# Antibody Fv substitutions against the phosphocarrier protein HPr

Target, HPr from Lentisphaerota: MFEKKIQIQNKAGIHCRPSSMIMGTVETFPGHEFLLESSRGTSNLKSILDLLALGLQFKDTATLRVTGPEEQAAGEKIAELFEHEYDFH

Starting Fv, with heavy (HC) and light (LC) chains each numbered sequentially: VH: QVQLQQSGAELAKPGASVNLSCKASGYDFTKALTHWVKQRPGQGLEWIGYILPTPVIKSYNQQFKDKATLTADKSSSTAYMQLSRLTYEDSSVYYCARQDLSGGFFGLRLDVWGTGTTVTVSS VL: DVLMTQIPLSLPVSLGDQASISCRSSQNLDYDGLSKLLEWYLQKPGQSPKLLIYKVSSRFSGVPDRFSGSGSGTDFTLKISRVEAEDLGVYYCFQNDLDQSTFGSGTKLEIK

Computed backbone of the complex, before any changes:
């Protein structure tokens, strides 16, 4: 099982654009189970609406857990997206 | 089945405000973004913004930030757009469009559109 | 912030011709490679816009296979292999980044 503590680095938090990028990447890793645990709640990363409902903000921390055939690669990639700064300009 | 029903034509004077409605049917309104788009006569499409009803999330085109106010009423499955301080340049057809978030897709498309509401601003 | 430039503004054709419409973005739309934010719409006279293509190249349900989309980075193209009368109208590209989405200026496809 992959496990990593992450911290949100996007100043506007995990709104629609970051959420769509994360969910799209999750779809590229079939056969994996994802769990994000935060003080605001949990998400299994199966619903963009459930992820948005967490309302993750700048500097929030959470624990990402991933189980599956490529759990290390999947976990590293998804953690990176949670910590990404989505400022395109 | 899936429909966006827009309110009827508006005639208003400069300086007034109007409230346009977009009623969703045939899908879960709370699981989709509702976008708004402006089109002046004979001209192109301009994106105004969107609203997600729950949690309430909005985004506005910078050009419309002081012109348009987006709201939603979950109980009636209706999105609203208020246009304030109307000028002649606000005379246009205004469309609403759905971007569904319920299917695990990234929501990269506006698949259902309303028929538009014409706003005419004249003295 | 993203500017979408369409070329040409008007495209006169004969029925049966191939048509090609260009859309160029001021920013690379392939950032991180996972979400290509480019769509194509057709608006026929007196009608609402209608989705043709999403994710650069995916045809929406019911769209004939004579429509194809391609491109990457900053340059995107919509092609119609054999123009039919029902294809006439104004075509818009749309970058839908879920933050500051932008329509292109439009390309009118019309009979020569």
């Amino acid at each position: 099982m992959f496990e990593k503590k992450i911290q949100i680095q996007n100043k506007a938090g995990i709104h629609c654009r970051p959420s769509s990028m994360i969910m799209g990447t999750v779809e590229t890793f079939p056969g994996h189970e994802f769990l994000l645990e935060s003080s605001r709640g949990t998400s299994n990363l199966k619903s963009i609406l459930d992820l948005l409902a967490l309302g993750l903000q700048f500097k929030d921390t959470a624990t990402l857990r991933v189980t599956g055939p490529e759990e290390q690669a999947a976990g590293e990639k998804i953690a990176e997206l949670f910590e990404h700064e989505y400022d395109f300009h | 089945q899936v429909q966006l029903q827009q309110s009827g034509a508006e005639l208003a004077k400069p300086g007034a405000s109007v409230n346009l409605s977009c009623k969703a049917s045939g899908y879960d309104f709370t699981k989709a973004l509702t976008h708004w788009v402006k089109q002046r006569p004979g001209q192109g499409l301009e994106w105004i913004g969107y609203i997600l009803p729950t949690p309430v999330i909005k985004s506005y085109n910078q050009q419309f930030k002081d012109k348009a106010t987006l709201t939603a009423d979950k109980s009636s499955s209706t999105a609203y757009m208020q246009l304030s301080r109307l000028t002649y340049e606000d005379s246009s057809v205004y469309y609403c469009a759905r971007q569904d978030l319920s299917g695990g897709f990234f929501g990269l498309r506006l698949d259902v559109w309303g028929t538009g509401t014409t706003v005419t601003v004249s003295s | 912030d993203v500017l979408m430039t369409q070329i040409p503004l008007s495209l006169p054709v004969s029925l049966g011709d191939q048509a090609s419409i260009s859309c160029r973005s001021s920013q690379n739309l392939d950032y991180d490679g996972l979400s290509k934010l480019l769509e194509w719409y057709l608006q026929k006279p007196g009608q609402s816009p209608k989705l043709l293509i999403y994710k650069v190249s995916s045809r929406f349900s019911g769209v004939p296979d004579r429509f194809s989309g391609s491109g990457s980075g900053t340059d995107f193209t919509l092609k119609i292999s054999r123009v039919e009368a029902e294809d006439l109208g104004v075509y818009y590209c749309f970058q839908n980044d879920l933050d500051q989405s932008t329509f292109g200026s439009g390309t009118k496809l019309e009979i020569k």

Every structure and outcome here comes from computer prediction, with nothing measured in a lab.

## LC Leu98→Ala

What does alanine do at this CDR-L3 position?

Prediction: The mutant binds more weakly than the starting design, which remains the template for comparison. Leucine rests against target Cys16 and Arg17, whereas alanine only grazes them and His15, and the binder shifts. A methyl group seems too short to fill the space.

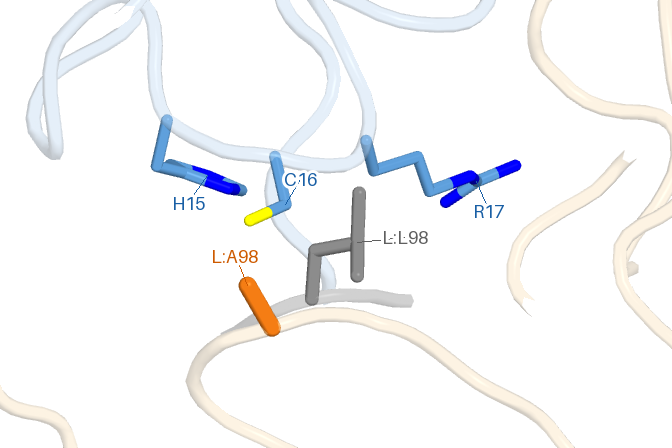
LC Leu98→Ala by target His15, Cys16 and Arg17, with the old binder overlaid on the new pose (old side chain gray, new orange, target blue). Throughout, dashed lines are the polar contacts of just the one model drawn; some don't hold up in repeat predictions, and the text doesn't count them.

## LC Leu98→Gly

What if the same position has no side chain?

Prediction: This is a loss, and the template stays. Glycine forms a backbone-to-backbone hydrogen bond with target Arg17, but that apparently cannot replace leucine's packing against Cys16 and Arg17.

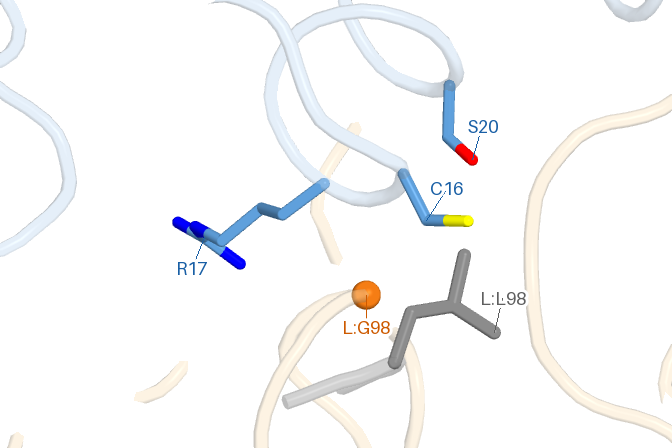
LC Leu98→Gly beside target Cys16, Arg17 and Ser20.

## HC Lys31→Leu and HC Leu52→Val

How do these CDR-H1 and CDR-H2 substitutions fare together?

Prediction: Binding weakens, so neither is kept. Both original side chains lean on target Leu49, while their replacements only brush it. Lysine's long hydrocarbon stem can make nonpolar contact, so reach may matter more here than hydrophobicity alone.

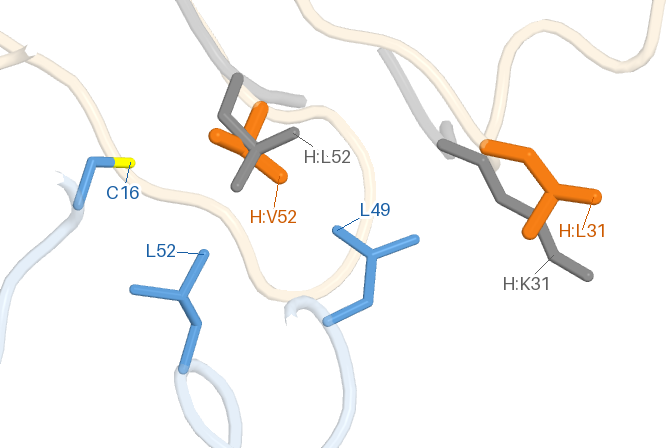
HC Lys31→Leu and HC Leu52→Val near target Cys16, Leu49 and Leu52.

## HC Leu101→Arg and HC Gly104→Ala

What follows from adding a charge and a methyl group to CDR-H3?

Prediction: A large loss follows, and the template is unchanged. Leu101 touches target Leu49, but arginine finds no stable partner. Position 104 skims target Glu27 either way. The binder shifts, gaining a salt bridge from LC Asp32 to target Lys77 but losing the contact of HC Lys31 with Leu49. A charge beside this nonpolar patch is the likelier cause, though it is not tested alone.

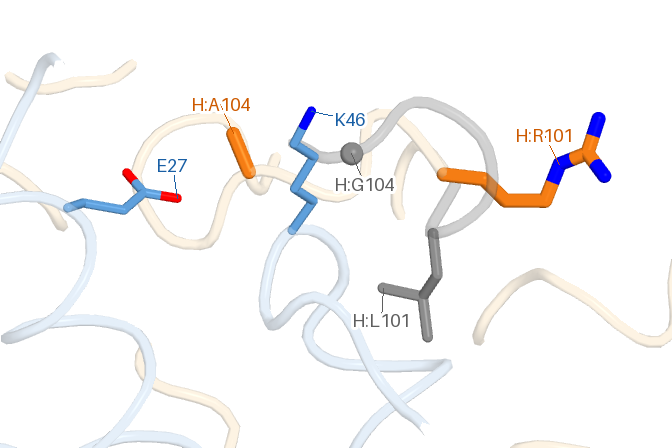
HC Leu101→Arg and HC Gly104→Ala with target Glu27 and Lys46, the old binder overlaid on the new pose.

## HC Leu108→Phe and LC Leu98→Gln

What happens with a ring in CDR-H3 and an amide in CDR-L3?

Prediction: The mutant binds more tightly and becomes the template. Leu108 has no consistent target contact, whereas phenylalanine reaches target Ser20 and Ile48. Glutamine is long enough to preserve leucine's contacts with target Cys16 and Arg17, and neighboring LC Asp99 now meets Arg17 too. The ring's reach plausibly helps, but the two contributions cannot be separated.

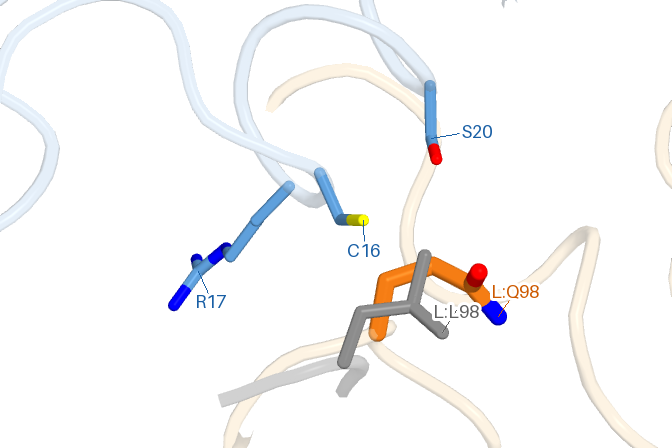
LC Leu98→Gln beside target Cys16, Arg17 and Ser20.

## HC Phe108→Asn

How does a small polar residue compare with that ring?

Prediction: It gives a loss, so Phe108 stays. Asparagine lets go of target Ile48 and hardly reaches Ser20. LC Asp32 gains a salt bridge to target Lys77, which apparently does not make up for the missing nonpolar bulk.

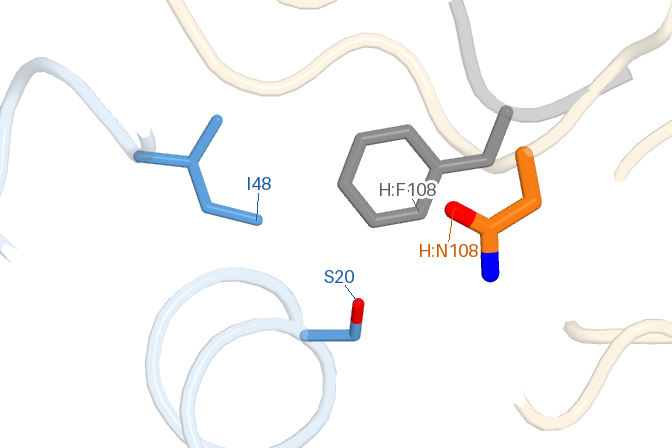
HC Phe108→Asn near target Ser20 and Ile48.

## HC Pro55→Gly and LC Asp97→Pro

What comes of removing a proline from CDR-H2 and adding one to CDR-L3?

Prediction: Binding is much weaker, and both are dropped. Pro55 sits against target Leu52 and Ala53. Glycine holds neither, and HC Ile57 also loses that leucine. LC position 97 stays at the fringe of target Arg17. The lost packing suggests CDR-H2 is responsible, although either substitution could alter its loop's shape.

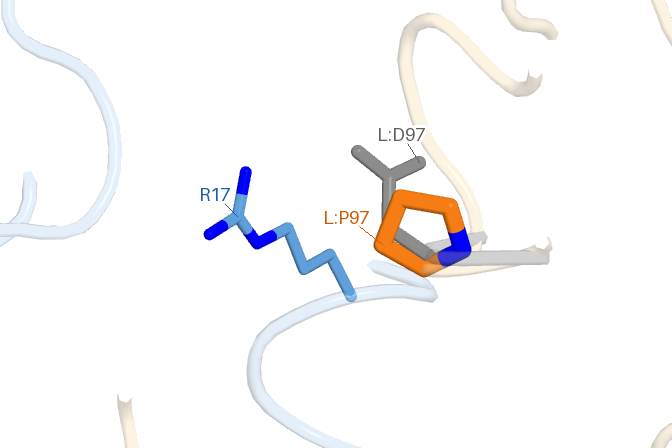
LC Asp97→Pro near target Arg17.

## HC Ile57→Phe and LC Gly33→Asn

What do larger side chains in CDR-H2 and CDR-L1 bring?

Prediction: They bring a gain, and this mutant is the new template. Ile57 touches only target Leu52, while the broader ring also covers His15 and Cys16. LC position 33 trades a faint contact with target Met21 for faint ones with Gly24, Thr25 and Thr28. Elsewhere, LC Asp97 gains a backbone hydrogen bond to target Arg17, and HC Phe108 leaves Ser20. The contacts point toward Phe57, but neither substitution is isolated.

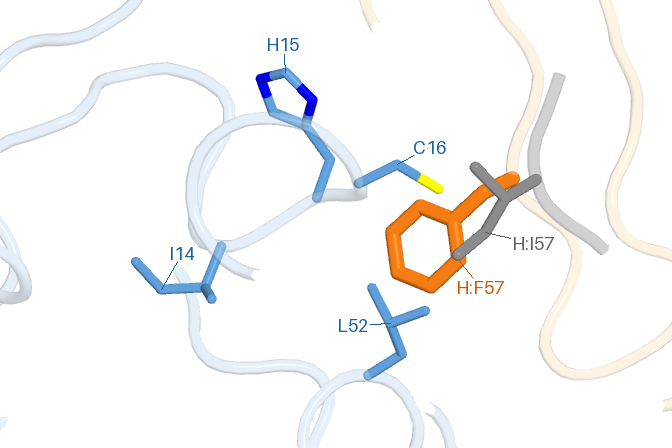
HC Ile57→Phe among target Ile14, His15, Cys16 and Leu52.

## HC Phe105→Val

What is the effect of a smaller hydrophobic residue here in CDR-H3?

Prediction: Binding tightens, and Val105 joins the template. Valine retains phenylalanine's contacts with target Ser20 and Gly24 and its backbone hydrogen bond to Glu27, and it adds Met23. Adjacent HC Phe106 also settles against Gly24. Serine and glycine leave a shallow surface on the target helix, where a compact side chain may let the loop sit closer.

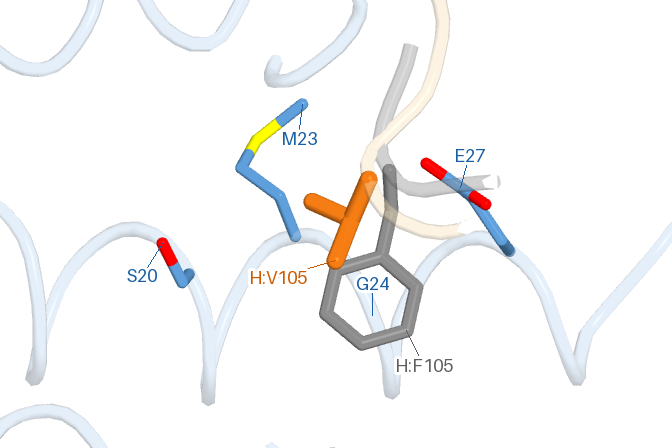
HC Phe105→Val against target Ser20, Met23, Gly24 and Glu27.

## HC Pro55→Val

How does valine compare with proline in CDR-H2?

Prediction: The mutant binds far more weakly, so Pro55 remains. Valine keeps target Ala53 but misses Leu52, and LC Gln98 loses target Ser20. Glycine also lost the leucine, which suggests that proline's ring and restricted backbone position this loop against the helix.

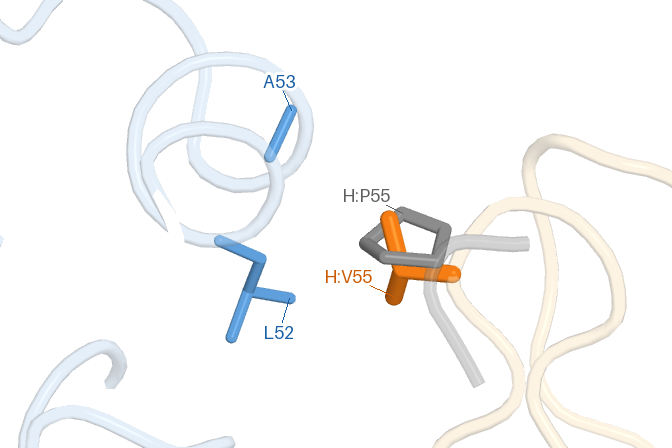
HC Pro55→Val beside target Leu52 and Ala53.

## HC Tyr50→Phe and HC Phe108→Arg

What if CDR-H2 loses a hydroxyl while CDR-H3 gains a charge?

Prediction: The pair causes a large loss and is not kept. Position 50 still meets target Cys16, and position 108 still meets Ile48. However, LC Leu34 loses target Ser20, and LC Asp97 loses its backbone hydrogen bond to Arg17. Placing arginine's charge against isoleucine may be costly, but the missing hydroxyl could matter too.

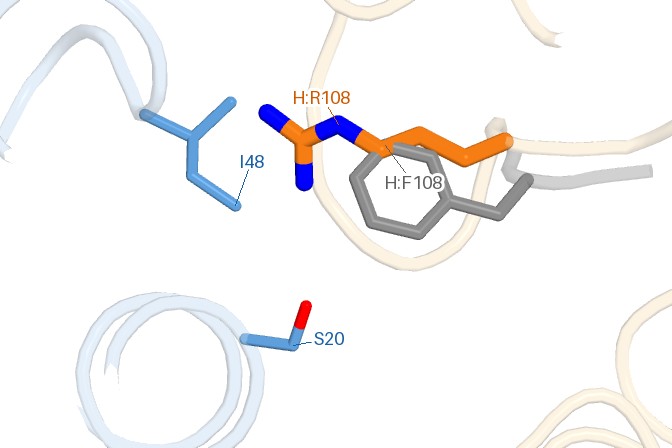
HC Phe108→Arg near target Ser20 and Ile48.

## HC Leu33→Phe and HC Val105→Ile

How does extra bulk in CDR-H1 and CDR-H3 play out?

Prediction: Binding is much weaker, and the template stands. Phe33 presses on target Cys16, which leucine only grazes. Ile105 keeps target Ser20, Gly24 and the backbone bond to Glu27, but its packing moves from Met23 to Glu27. Like phenylalanine there, it may be too large to nestle by Met23. These modest changes do not fully explain so large a loss.

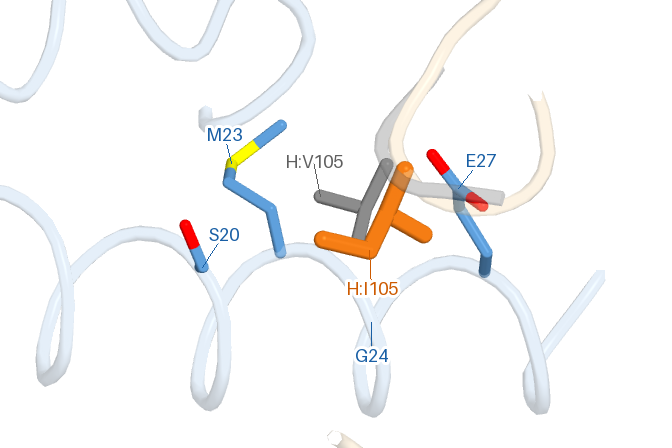
HC Val105→Ile by target Ser20, Met23, Gly24 and Glu27.

## HC Phe57→Ile and LC Gln98→Gly

What happens when isoleucine returns to CDR-H2 and glycine enters CDR-L3?

Prediction: The loss is large, so Phe57 and Gln98 stay. Isoleucine keeps target Leu52 but gives up His15 and Cys16. Glycine has only glancing contact with target Cys16 and Arg17, whereas glutamine lies against Arg17 and Ser20. The binder shifts, and HC Val105 loses target Met23 and Gly24. Both substitutions thin the packing at the start of this helix, so both may contribute.

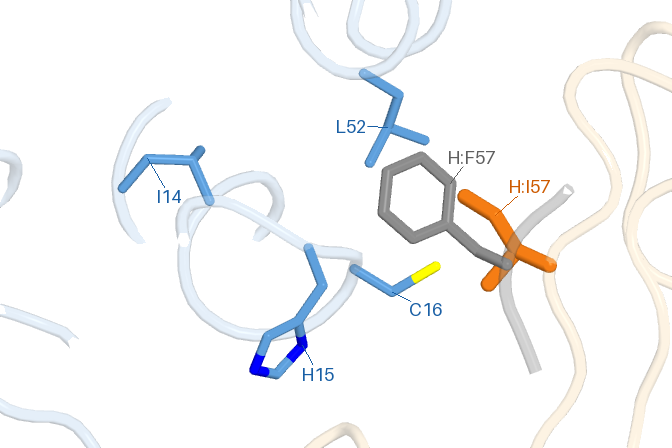
HC Phe57→Ile among target Ile14, His15, Cys16 and Leu52.

## HC Phe106→Lys

What does lysine do in place of this CDR-H3 ring?

Prediction: Binding is about the same, and the template keeps Phe106. The ring's contacts with target Gly24 and Glu27 give way to a backbone hydrogen bond with Glu27. No salt bridge appears despite the opposite charges. The exchange may roughly balance, or this side chain may contribute little.

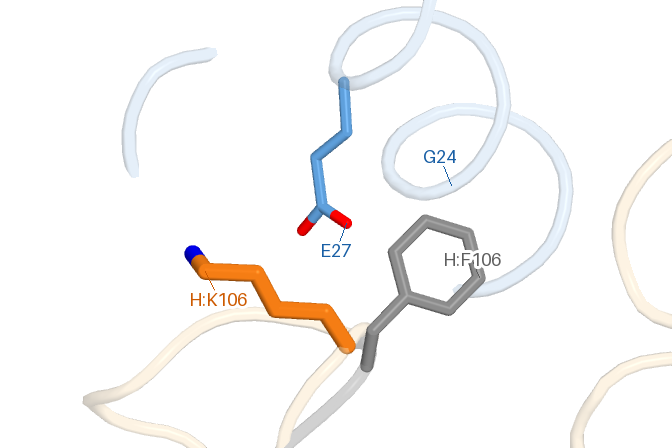
HC Phe106→Lys near target Gly24 and Glu27.

## HC Tyr50→Arg

How does arginine fare at this CDR-H2 position?

Prediction: It binds far more weakly, so Tyr50 is retained. Tyrosine lies against target Cys16, but arginine makes no lasting target contact, and HC Phe108 loses target Ile48 as well. A flexible, charged chain seems a poor match for this fairly nonpolar spot.

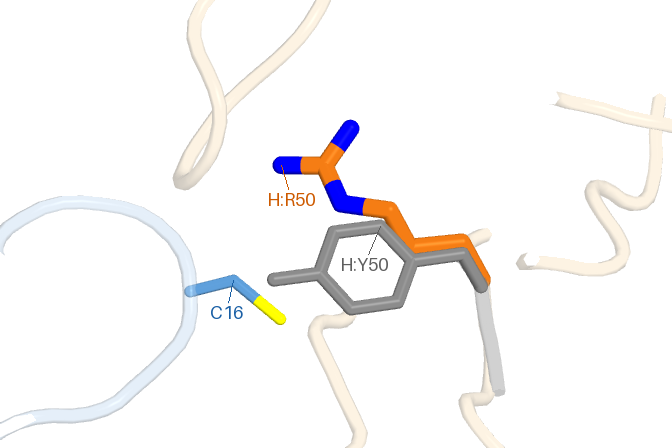
HC Tyr50→Arg near target Cys16.

## HC Tyr50→Trp and HC Leu52→Ile

What about a larger ring and a leucine isomer, both in CDR-H2?

Prediction: Another large loss leaves the template as it is. Tryptophan still touches target Cys16, and HC position 52 stays peripheral, near target Leu49. Yet HC Phe57 loses Cys16, and LC Gln98 loses target Ser20. The larger ring may crowd its neighbors, though isoleucine's share is unknown.

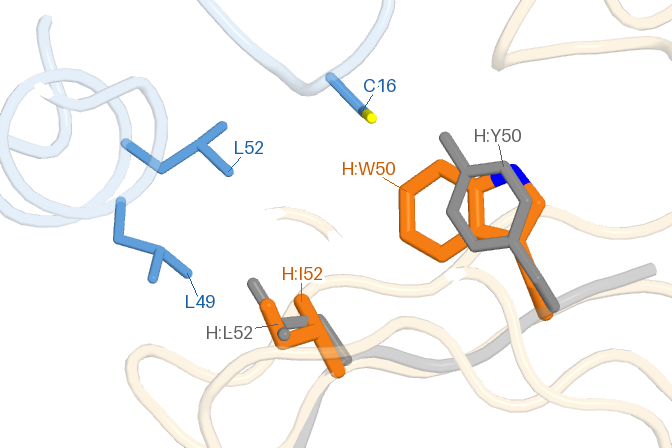
HC Tyr50→Trp and HC Leu52→Ile with target Cys16, Leu49 and Leu52.

## HC Leu101→Ile and LC Leu34→Tyr

What results from different branching in CDR-H3 and a ring in CDR-L1?

Prediction: The mutant binds more weakly and is not adopted. Ile101 keeps target Leu49 and adds Ile48. Tyr34 abandons leucine's place against target Arg17, Ser20 and Met21 for Gly24, Thr25 and Leu81, while LC Gln98 loses Ser20. That relocation may cost more than the new contacts return, but the pairing leaves the cause uncertain.

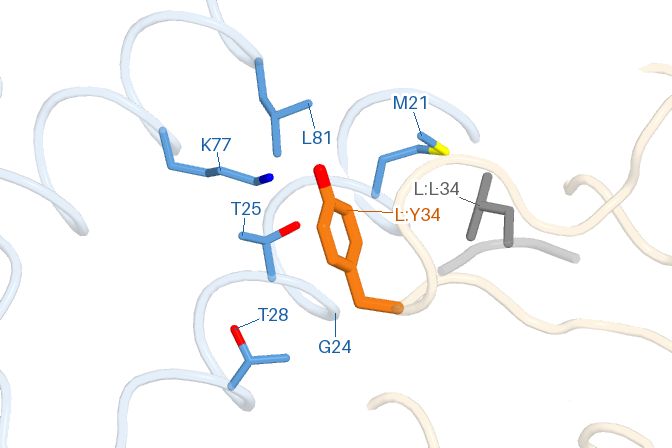
LC Leu34→Tyr with target Met21, Gly24, Thr25, Thr28 and Leu81, the old binder overlaid on the new pose.

## The best design

The template formed by HC Phe105→Val is the best overall. It also carries HC Ile57→Phe, HC Leu108→Phe, LC Gly33→Asn and LC Leu98→Gln. Its interface is modelled with confidence, and it is predicted to bind far more tightly than the starting Fv.

Final sequence: VH: QVQLQQSGAELAKPGASVNLSCKASGYDFTKALTHWVKQRPGQGLEWIGYILPTPVFKSYNQQFKDKATLTADKSSSTAYMQLSRLTYEDSSVYYCARQDLSGGVFGFRLDVWGTGTTVTVSS VL: DVLMTQIPLSLPVSLGDQASISCRSSQNLDYDNLSKLLEWYLQKPGQSPKLLIYKVSSRFSGVPDRFSGSGSGTDFTLKISRVEAEDLGVYYCFQNDQDQSTFGSGTKLEIK

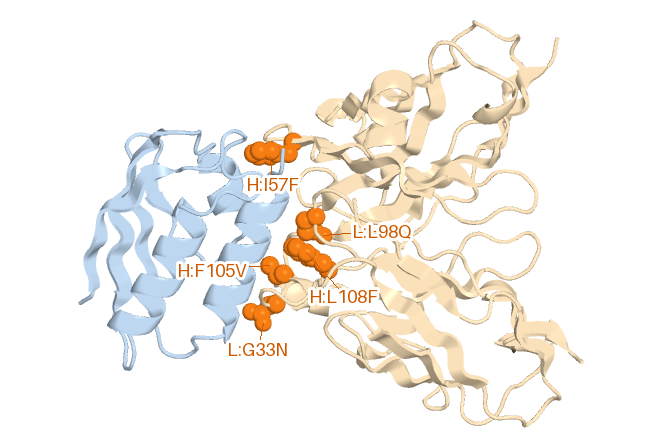
The final complex, with the target pale blue, the binder pale orange and side chains that differ from the start as orange spheres.

## What this target wants from a binder

The predictions favor close, mostly nonpolar packing across two target helices. On the patch formed by target Ile48, Leu49, Leu52 and Ala53, they favor a bulky hydrophobic residue such as HC Phe108, aliphatic contact from HC Leu101 and Lys31, and the rigid HC Pro55. Around target His15 and Cys16, the preferred residues are the aromatics HC Phe57 and Tyr50.

Farther along the helix that holds Cys16, compact HC Val105 suits target Ser20, Met23 and Gly24 while its backbone bonds to Glu27. LC Leu34 and a long side chain at LC 98, here glutamine, cover target Arg17 and Ser20, and LC Tyr31 and Asp32 meet Met21. HC 106 accepts either phenylalanine or lysine.

The predictions argue against alanine or glycine at LC 98, asparagine at HC 108, phenylalanine at HC 105, valine at HC 55 and arginine at HC 50. On the evidence of paired substitutions only, they also disfavor arginine at HC 101 or 108, glycine at HC 55, other aromatics at HC 50, and added bulk at HC 33 or LC 34.